# Designing a minibinder for ATP synthase epsilon chain 2

The target is ATP synthase epsilon chain 2 from Ralstonia nicotianae.

Target sequence: MPLLTVDVVTAEERLYQGTAKFVVVPGTEGELGILPGHEPLLTRLRPGTVRVTLENDDEVILFVAGGFAHILPQEVILLADTAVRARDLDEAKAQQARKAAEELLQNSRSKIDYARAQAELAEAVAQLAAIERARRRRR

Starting binder: SGAWRQLLVRLVRIIYYLAKIAQTEEHRGYLRKAYKLLRKYMDRLEELERLEAEGEPEEKIDKVEEQLVGLAEQLFKTLGSALKSIPEWAAKQ

Structure prediction before any mutation:
């Protein structure tokens, strides 16, 4: 069964990391259901619930105060504006999910994430330059 | 406005990668600022998309695009500072 990687982060901490067969996010234009293979999409989140359906059909519920969702065929990244508490069917599962996210953060403090951020920033700078060149030609 | 939205996607990913390696209060401070700037960027982008859909004059569109340039440059500076605030061990591991 195809699965999604789900990451929920804020400026303070990673709130959740796991895999899911289905994710529902509170998009500003309505709830958006995400299955593996979903086309790339960036959308703004309104305050509301994120529902993560695990392979075993258990659910993890997160409350977000808003933010952004970047959806890819095998990945869902949520940048949440403020920290929210996880709510799920089992407190032990909530604690395990938080522990797993903390451990992954430690392991992903690697050169790889630094290099990715650095490379994307360089690309973003080049893209702005290209946009401004195109604007000047329109004149 | 597609190019401005593509830039937004890159900015979101930069913030995501940096949030995964956040270690210090200084770093988190830069990330909080980046989140605020990103919201402003998205607000201006949505306005740009509205103006384009309504066929508004190029002068109005250009004004919003100048605001997007300024926000992107502030984001680049903030994210560059966030990168510089990362402990050496995280940057070179």
């Amino acid at each position: 069964m195809p699965l999604l990687t789900v990451d929920v982060v804020t400026a303070e901490e990673r709130l959740y990391q796991g895999t899911a067969k289905f994710v529902v996010v509170p998009g500003t234009e309505g709830e958006l259901g995400i299955l593996p293979g979903h086309e790339p999409l960036l959308t703004r989140l309104r305050p509301g619930t994120v529902r993560v359906t695990l392979e075993n059909d258990d659910e993890v519920i997160l409350f977000v105060a808003g933010g952004f969702a970047h959806i890819l065929p095998q990945e869902v990244i949520l940048l949440a504006d403020t920290a929210v508490r996880a709510r799920d069917l089992d407190e032990a599962k909530a604690q395990q999910a938080r522990k797993a996210a903390e451990e992954l953060l430690q392991n992903s403090r690697s050169k790889i994430d630094y290099a990715r951020a650095q490379a994307e920033l360089a690309e973003a700078v080049a893209q702005l330059a290209a946009i401004e060149r195109a604007r000047r030609r329109r004149r | 406005s597609g190019a401005w939205r593509q830039l937004l996607v890159r900015l979101v990913r930069i913030i995501y990668y940096l949030a995964k390696i956040a270690q210090t209060e200084e770093h988190r401070g830069y990330l909080r600022k980046a989140y605020k700037l990103l919201r402003k960027y998205m607000d201006r982008l949505e306005e740009l998309e509205r103006l384009e859909a309504e066929g508004e004059p190029e002068e109005k569109i250009d004004k919003v695009e100048e605001q997007l340039v300024g926000l992107a440059e502030q984001l680049f500076k903030t994210l560059g500072s966030a990168l510089k605030s990362i402990p050496e061990w995280a940057a070179k591991q």

All structures and binding outcomes here are computed predictions, and none is measured in the laboratory.

## Trial 1

Problem: The binder receives L7→Y, V9→A, L38→V and V69→N. On the target, L7 touches A124, Q127 and L128, while the others meet L42, H70, F68 and E132. Where is this variant predicted to land relative to the start?

Solution: Far below it, so the start stays. Y7 reaches target I131, A9 loses target H70, and binder A3 loses its backbone hydrogen bond to target Q127. The ring may displace the binder's first helix, though no edit is isolated.

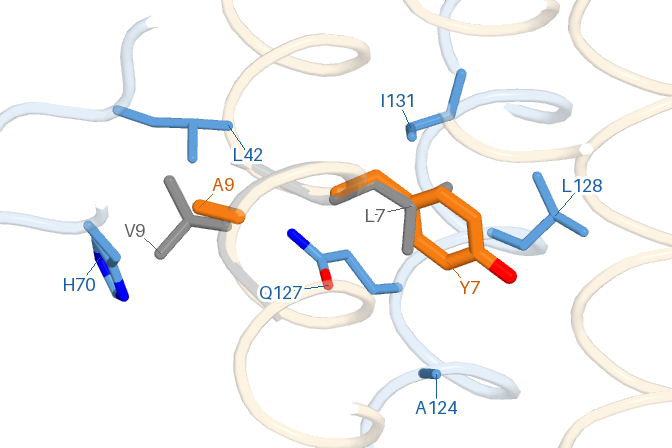
L7→Y and V9→A near target L42, H70, Q127 and I131, with old side chains gray, new ones orange and target residues blue. The close-ups each come from a single predicted structure, whose polar contacts are dashed; some don't hold up in repeat predictions, and the text doesn't count them.

## Trial 2

Problem: Will Y17→N, Y35→Q, D62→E and L83→M strengthen predicted binding? Y17 rests against target R116 and A117. Y35 hydrogen-bonds to the target's V9 backbone and covers its T10, A11, L79 and D81.

Solution: No, they weaken it and are dropped. N17 keeps only target A117, while Q35 keeps target L79 and bonds to the neighboring A80 backbone. Losing two aromatic surfaces together may be the cost.

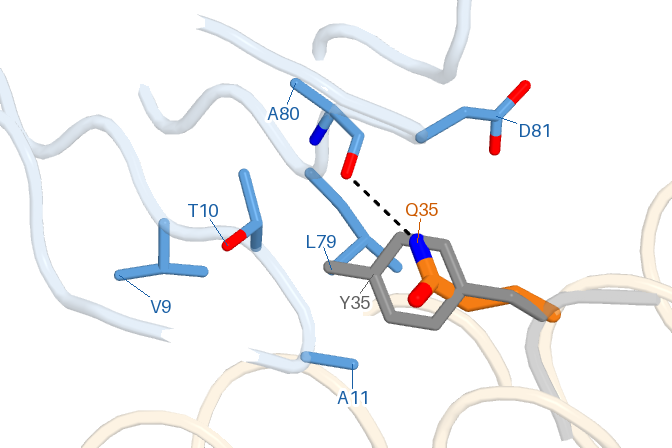
Y35→Q among target V9, A11, L79 and A80.

## Trial 3

Problem: Binder I14 and F76 lie along the target helix between E120 and L128. Are I14→T and F76→Q expected to undermine what the best design so far does well?

Solution: No, the variant keeps pace, though it is not adopted. T14 and Q76 hydrogen-bond to the target backbone at L121 and A124, perhaps offsetting lost hydrophobic contact.

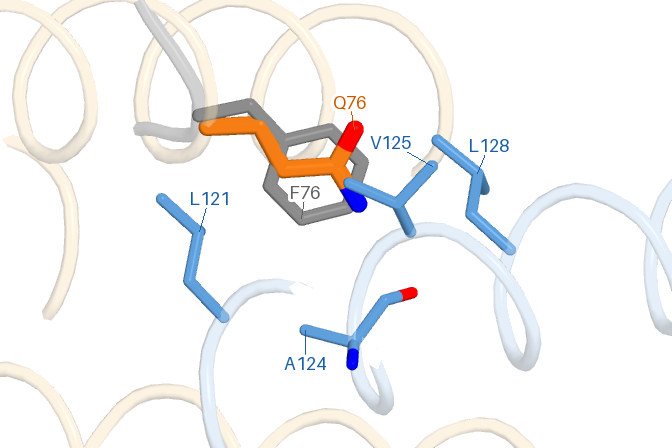
F76→Q beside target L121, A124, V125 and L128.

## Trial 4

Problem: In the binder's third helix, L83 touches target Y114 and Q118, and P87 has no regular partner. Where do L83→I and P87→A place the design in the predictions?

Solution: Slightly above the start, and both carry forward. I83 adds target A117 and L121, and A87 meets target Y114. Broader packing or a helix freed of proline could explain the gain.

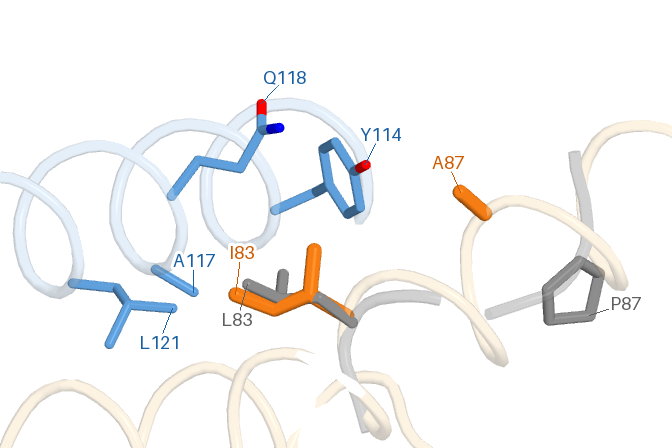
L83→I and P87→A beside target Y114, A117, Q118 and L121.

## Trial 5

Problem: Will A3→G, Y17→S and I21→G tighten modelled binding? A3 touches target Q127 and I131, while Y17 and I21 cover the target helix from S110 to A117.

Solution: No, it stays about as strong, and the edits are left behind. G3 keeps its backbone bond, but S17 and G21 only graze target I112. The contacts do not explain why so much packing is dispensable.

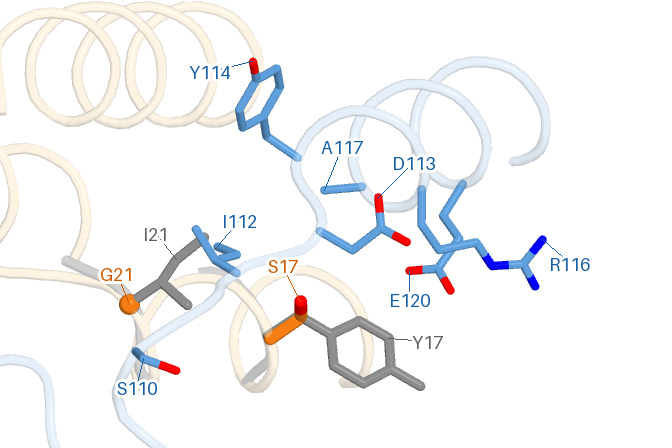
Y17→S and I21→G near target I112, D113, Y114 and R116.

## Trial 6

Problem: Do L7→F, R13→K and A72→V undermine predicted binding? L7 and A72 share target L128. R13 hydrogen-bonds to target H70, touches its I77 and pairs with its E75.

Solution: Yes, severely, and they are dropped. K13 abandons those strand residues for target E120. F7 reaches target I131, and binder A3 again loses its backbone bond. Either ring bulk or the missing arginine could be responsible.

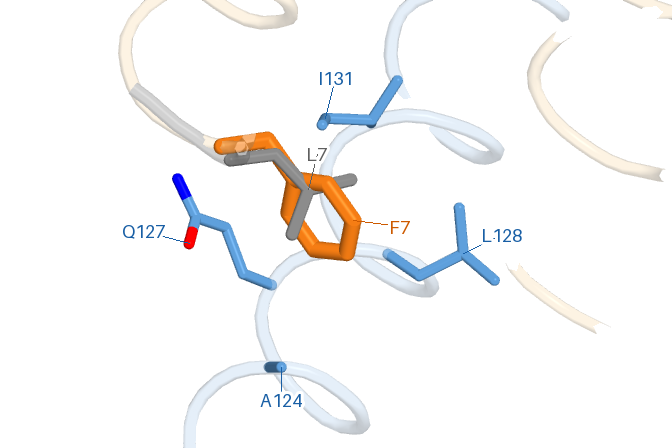
L7→F against target A124, Q127, L128 and I131.

## Trial 7

Problem: The edits are R39→H, D62→E and I83→M. R39 forms a salt bridge with target D81, D62 pairs with target R135 and R139, and I83 packs around target A117. Where is the variant predicted to land?

Solution: Above the best design so far, which it replaces. H39 touches target F68, hydrogen-bonds to target D81 and makes a backbone bond with target R44. M83 adds a backbone bond with target Y114, and E62 keeps target R139. Histidine's fit plausibly helps, but is not tested alone.

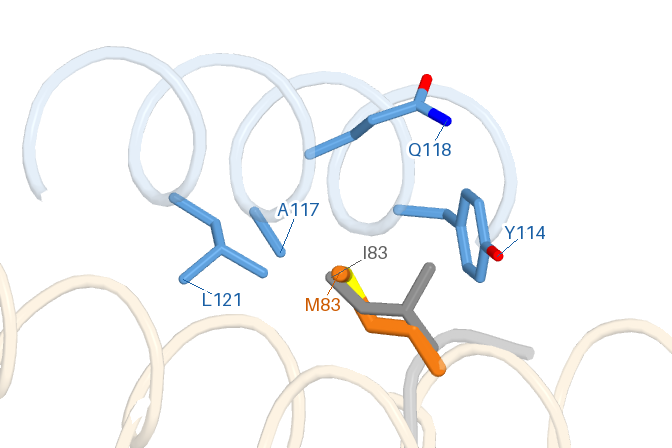
I83→M beside target Y114, A117, Q118 and L121.

## Trial 8

Problem: Are W4→F, R10→K, I15→T and E66→D expected to engage the target more strongly? W4 covers target L128 and I131, R10 pairs with target E120, I15 touches target L79, and E66 skims target R135.

Solution: No, about as strongly, so none is kept. F4 loses target L128, while K10 and D66 gain salt bridges to target E123 and R135. These changes may cancel out.

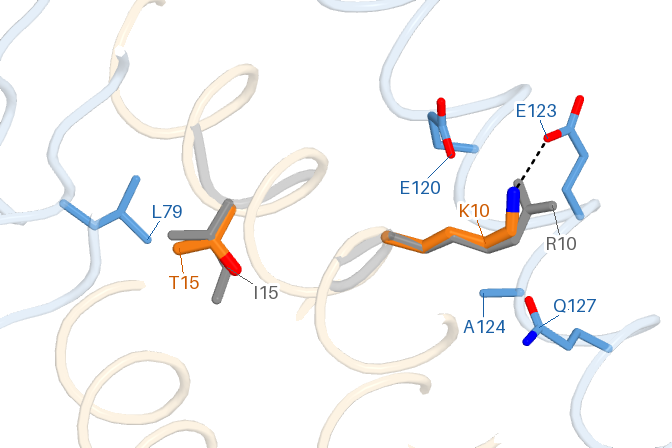
R10→K and I15→T with target L79, E120, E123 and Q127.

## Trial 9

Problem: Do R10→K, Y35→I, F76→Q and M83→I undermine the modelled interface? Y35 spans the target patch around V9 and L79, and the others line the target's long helix.

Solution: No, the variant holds level without taking over. I35 touches only target L79, and K10 pairs with target E123. The tyrosine's wider contacts appear optional.

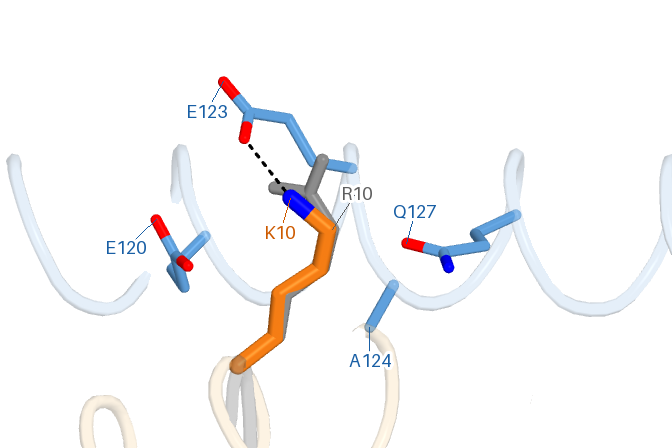
R10→K near target E120, E123, A124 and Q127.

## Trial 10

Problem: Y35→I and F76→Q now come by themselves, replacing rings that rest on target L79 and L121, respectively. Where does the prediction put them?

Solution: On par with the best design so far, which stays. I35 retains target L79, and Q76 bonds to the target's A124 backbone. Neither position seems to require a ring.

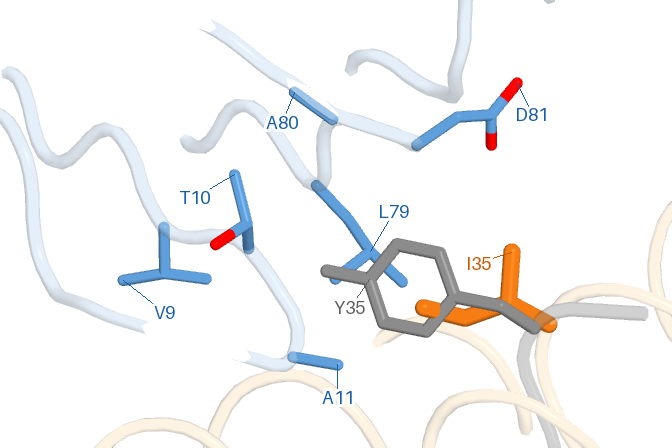
Y35→I near target V9, A11, L79 and D81.

## Trial 11

Problem: Will R32→Y, Y35→R, M42→W and F76→L strengthen computed binding? R32 pairs with target E12, Y35 covers target L79, M42 touches target R44 and F68, and F76 lies on the target helix.

Solution: No, it is much the same, and nothing carries forward. Y32 gives up the salt bridge, R35 bonds to the target backbone at T10 and A80, and W42 adds target L42 and T43. Gains may balance losses.

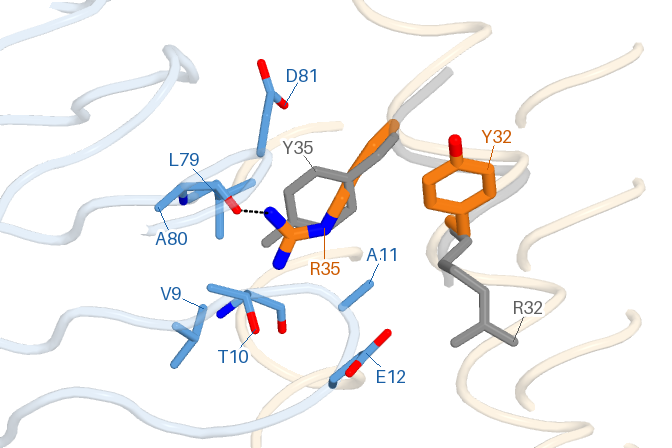
Y35→R and R32→Y beside target T10, A11, E12 and A80.

## Trial 12

Problem: Are R5→W, L7→F, K20→T and I86→V predicted to undermine binding? R5 brushes target L42, L7 sits against target Q127, K20 pairs with target D113, and I86 touches target Y114.

Solution: Yes, and they are discarded. T20 trades the salt bridge for a hydrogen bond. With F7 present, binder A3 loses its bond to target Q127 and binder W4 leaves target L128, again suggesting crowding.

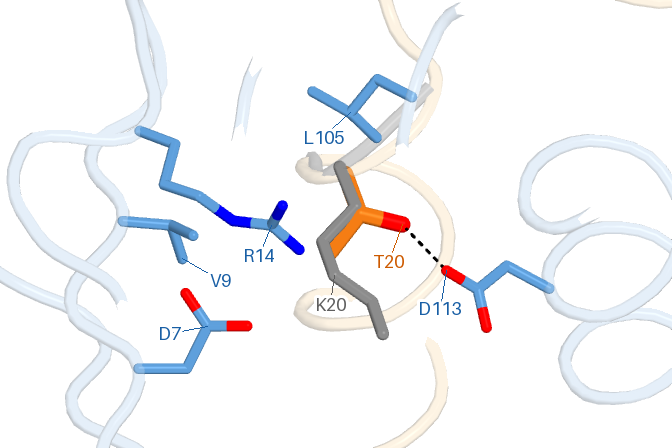
K20→T among target D7, R14 and D113.

## Trial 13

Problem: The edits are K20→E, D43→Q and A87→V. K20 and D43 form salt bridges with target D113 and R44, and A87 touches target Y114. Where is this variant expected to land?

Solution: Far below the best design so far, which stays. E20 pairs with target R14 and R109 but sits near the target's acidic D7 and D113, while Q43 loses its bridge. Repulsion and lost pairing may both contribute.

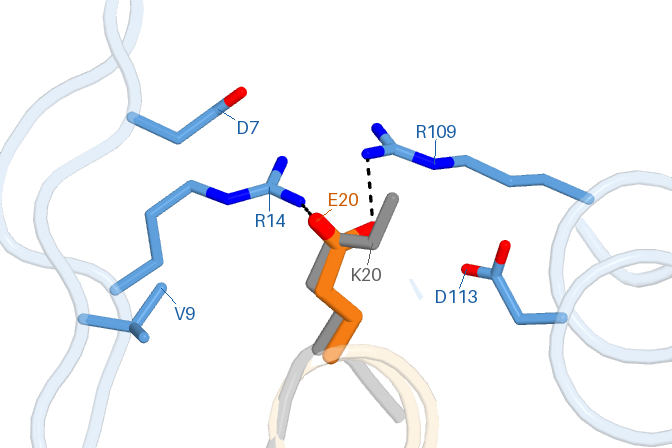
K20→E among target D7, R14, R109 and D113.

## Trial 14

Problem: Binder W4, R10 and I14 line the target helix from E120 to I131. Will W4→F, R10→K and I14→T give a stronger predicted hold?

Solution: No, a similar one, and they are set aside. F4 keeps target I131, K10 pairs with target E123, and T14 bonds to the target's L121 backbone. These seem to be adequate substitutes.

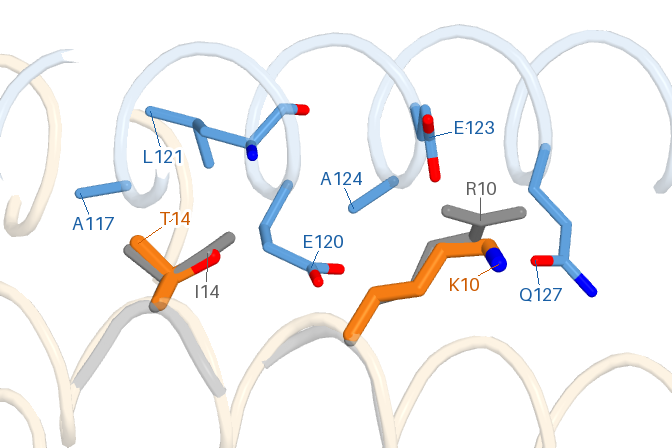
R10→K and I14→T along target A117, E120, L121 and E123.

## Trial 15

Problem: Do L7→Y, H39→W and E66→Y undermine computed binding? L7 packs around target Q127, H39 bonds with target R44 and D81, and E66 hardly reaches target R135.

Solution: Yes, badly, and all are dropped. W39 loses histidine's hydrogen bonds, and binder A3 loses its own. Every variant with a ring at position 7 has fallen behind, suggesting limited room, although other edits always accompany it.

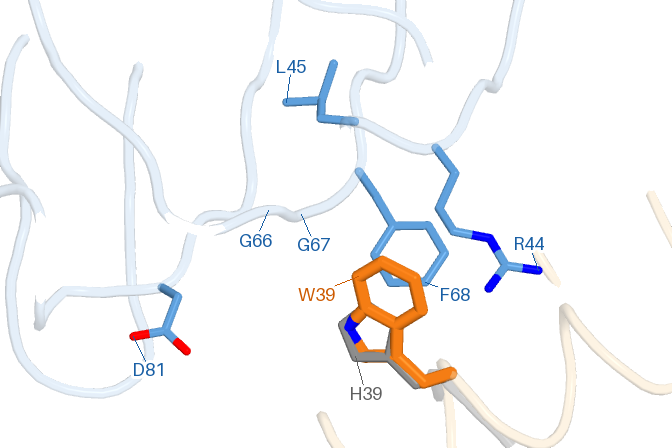
H39→W beside target R44, G67, F68 and D81.

## Trial 16

Problem: Where are A3→L and R10→Q predicted to leave the design? A3 touches target I131, and R10 bonds with target E120 and Q127.

Solution: Level with the best design so far, so neither is kept. L3 preserves alanine's contacts, and Q10 simply rests on target E120 and A124. A charge here appears unnecessary.

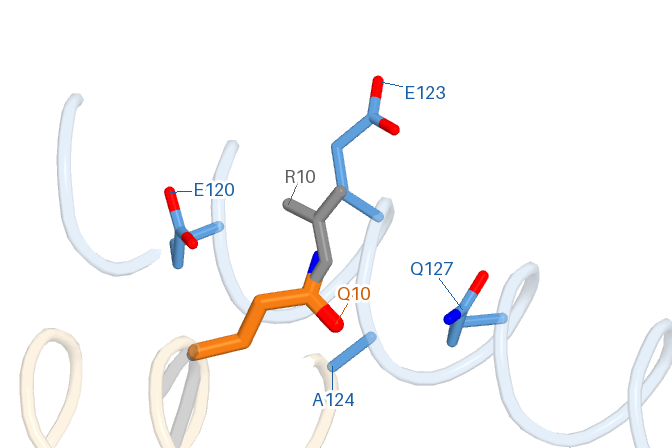
R10→Q near target E120, E123, A124 and Q127.

## Trial 17

Problem: Will H39→D and G70→D strengthen modelled binding? H39 sits among target R44, F68 and D81, while G70 makes no lasting contact.

Solution: No, they weaken it and are rejected. D39 pairs with target R44 but leaves target F68 and puts negative charge beside target D81. That repulsion is a likely cause, though D70, still off the interface, could affect the binder itself.

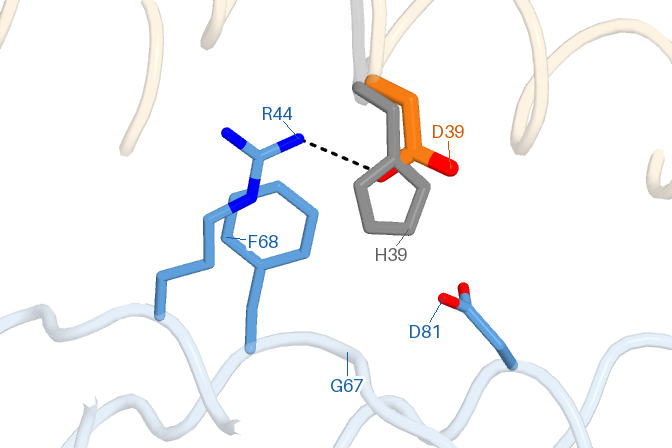
H39→D among target R44, G67, F68 and D81.

## Trial 18

Problem: Do V12→M, Y16→M, Y17→E and A87→M undermine predicted binding? V12 touches target L42 and L79, Y16 hydrogen-bonds to target D7, Y17 lies over target D113 and R116, and A87 meets target Y114.

Solution: Yes, greatly, and none survives. M12 spreads onto target F68, H70 and I77, and M16 loses the hydrogen bond. E17 pairs with target R116 but approaches target D113. Crowding, the lost bond and repulsion are all plausible causes.

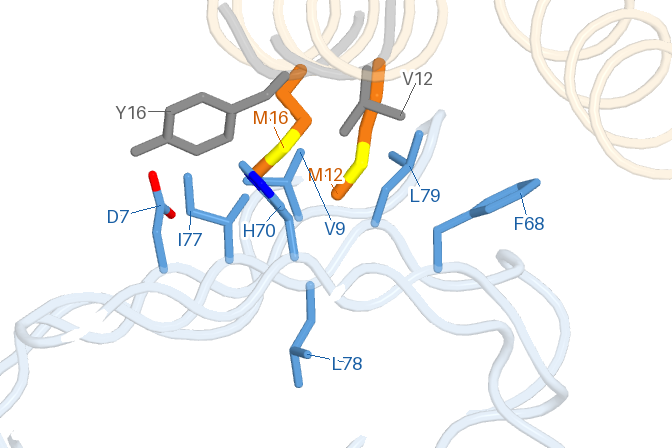
Y16→M and V12→M against target D7, F68, H70, I77 and L79.

## Trial 19

Problem: The edits are I14→T, Y35→I, E62→D and F76→Q. I14 and F76 share target L121, Y35 covers target A11 and L79, and E62 pairs with target R139. Where is the variant predicted to land?

Solution: Slightly above the best design so far, and all are kept. T14, Q76 and D62 make backbone hydrogen bonds with target L121, A124 and R135, while I35 holds target L79. Apart from the return to D62, these edits appeared in variants that merely kept pace, so the small gain may depend on the combination.

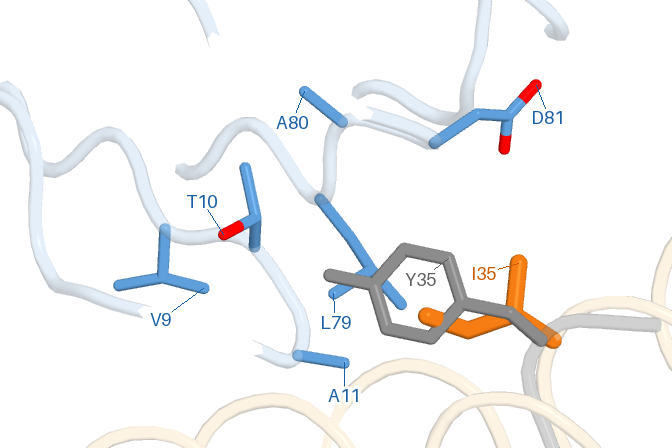
Y35→I beside target V9, A11, L79 and D81.

## What this target wants

The best design comes from trial 19. It carries I14→T, Y35→I, R39→H, F76→Q, L83→M and P87→A, and is predicted to bind far better than the start, with a confidently modelled interface.

Final binder: SGAWRQLLVRLVRTIYYLAKIAQTEEHRGYLRKAIKLLHKYMDRLEELERLEAEGEPEEKIDKVEEQLVGLAEQLQKTLGSAMKSIAEWAAKQ

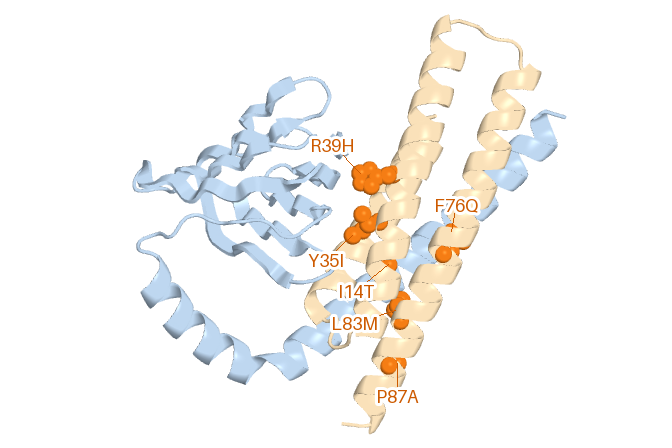
The final complex, with the target pale blue, the binder pale orange and side chains that differ from the start as orange spheres.

In the binder's first helix, the predictions favor leucine at 7 against target A124 and L128, and compact valines at 9 and 12 against target L42. They also favor arginine at 13 for target H70 and E75, tyrosine at 16 for target D7, and lysine at 20 for target D113.

In the second helix, they favor histidine at 39 between target F68 and D81, and an acid at 43 facing target R44. In the third, they favor methionine at 83 and alanine at 87, both packed against target Y114. Binder positions 10, 14, 35 and 76 accept varied side chains, including polar ones at 14 and 76 that can bond to the target backbone.

The predictions disfavor rings at binder position 7, tryptophan at 39, and acids at 17, 20 or 39, where target aspartates lie close. Because edits always come in groups, each of these preferences remains an inference.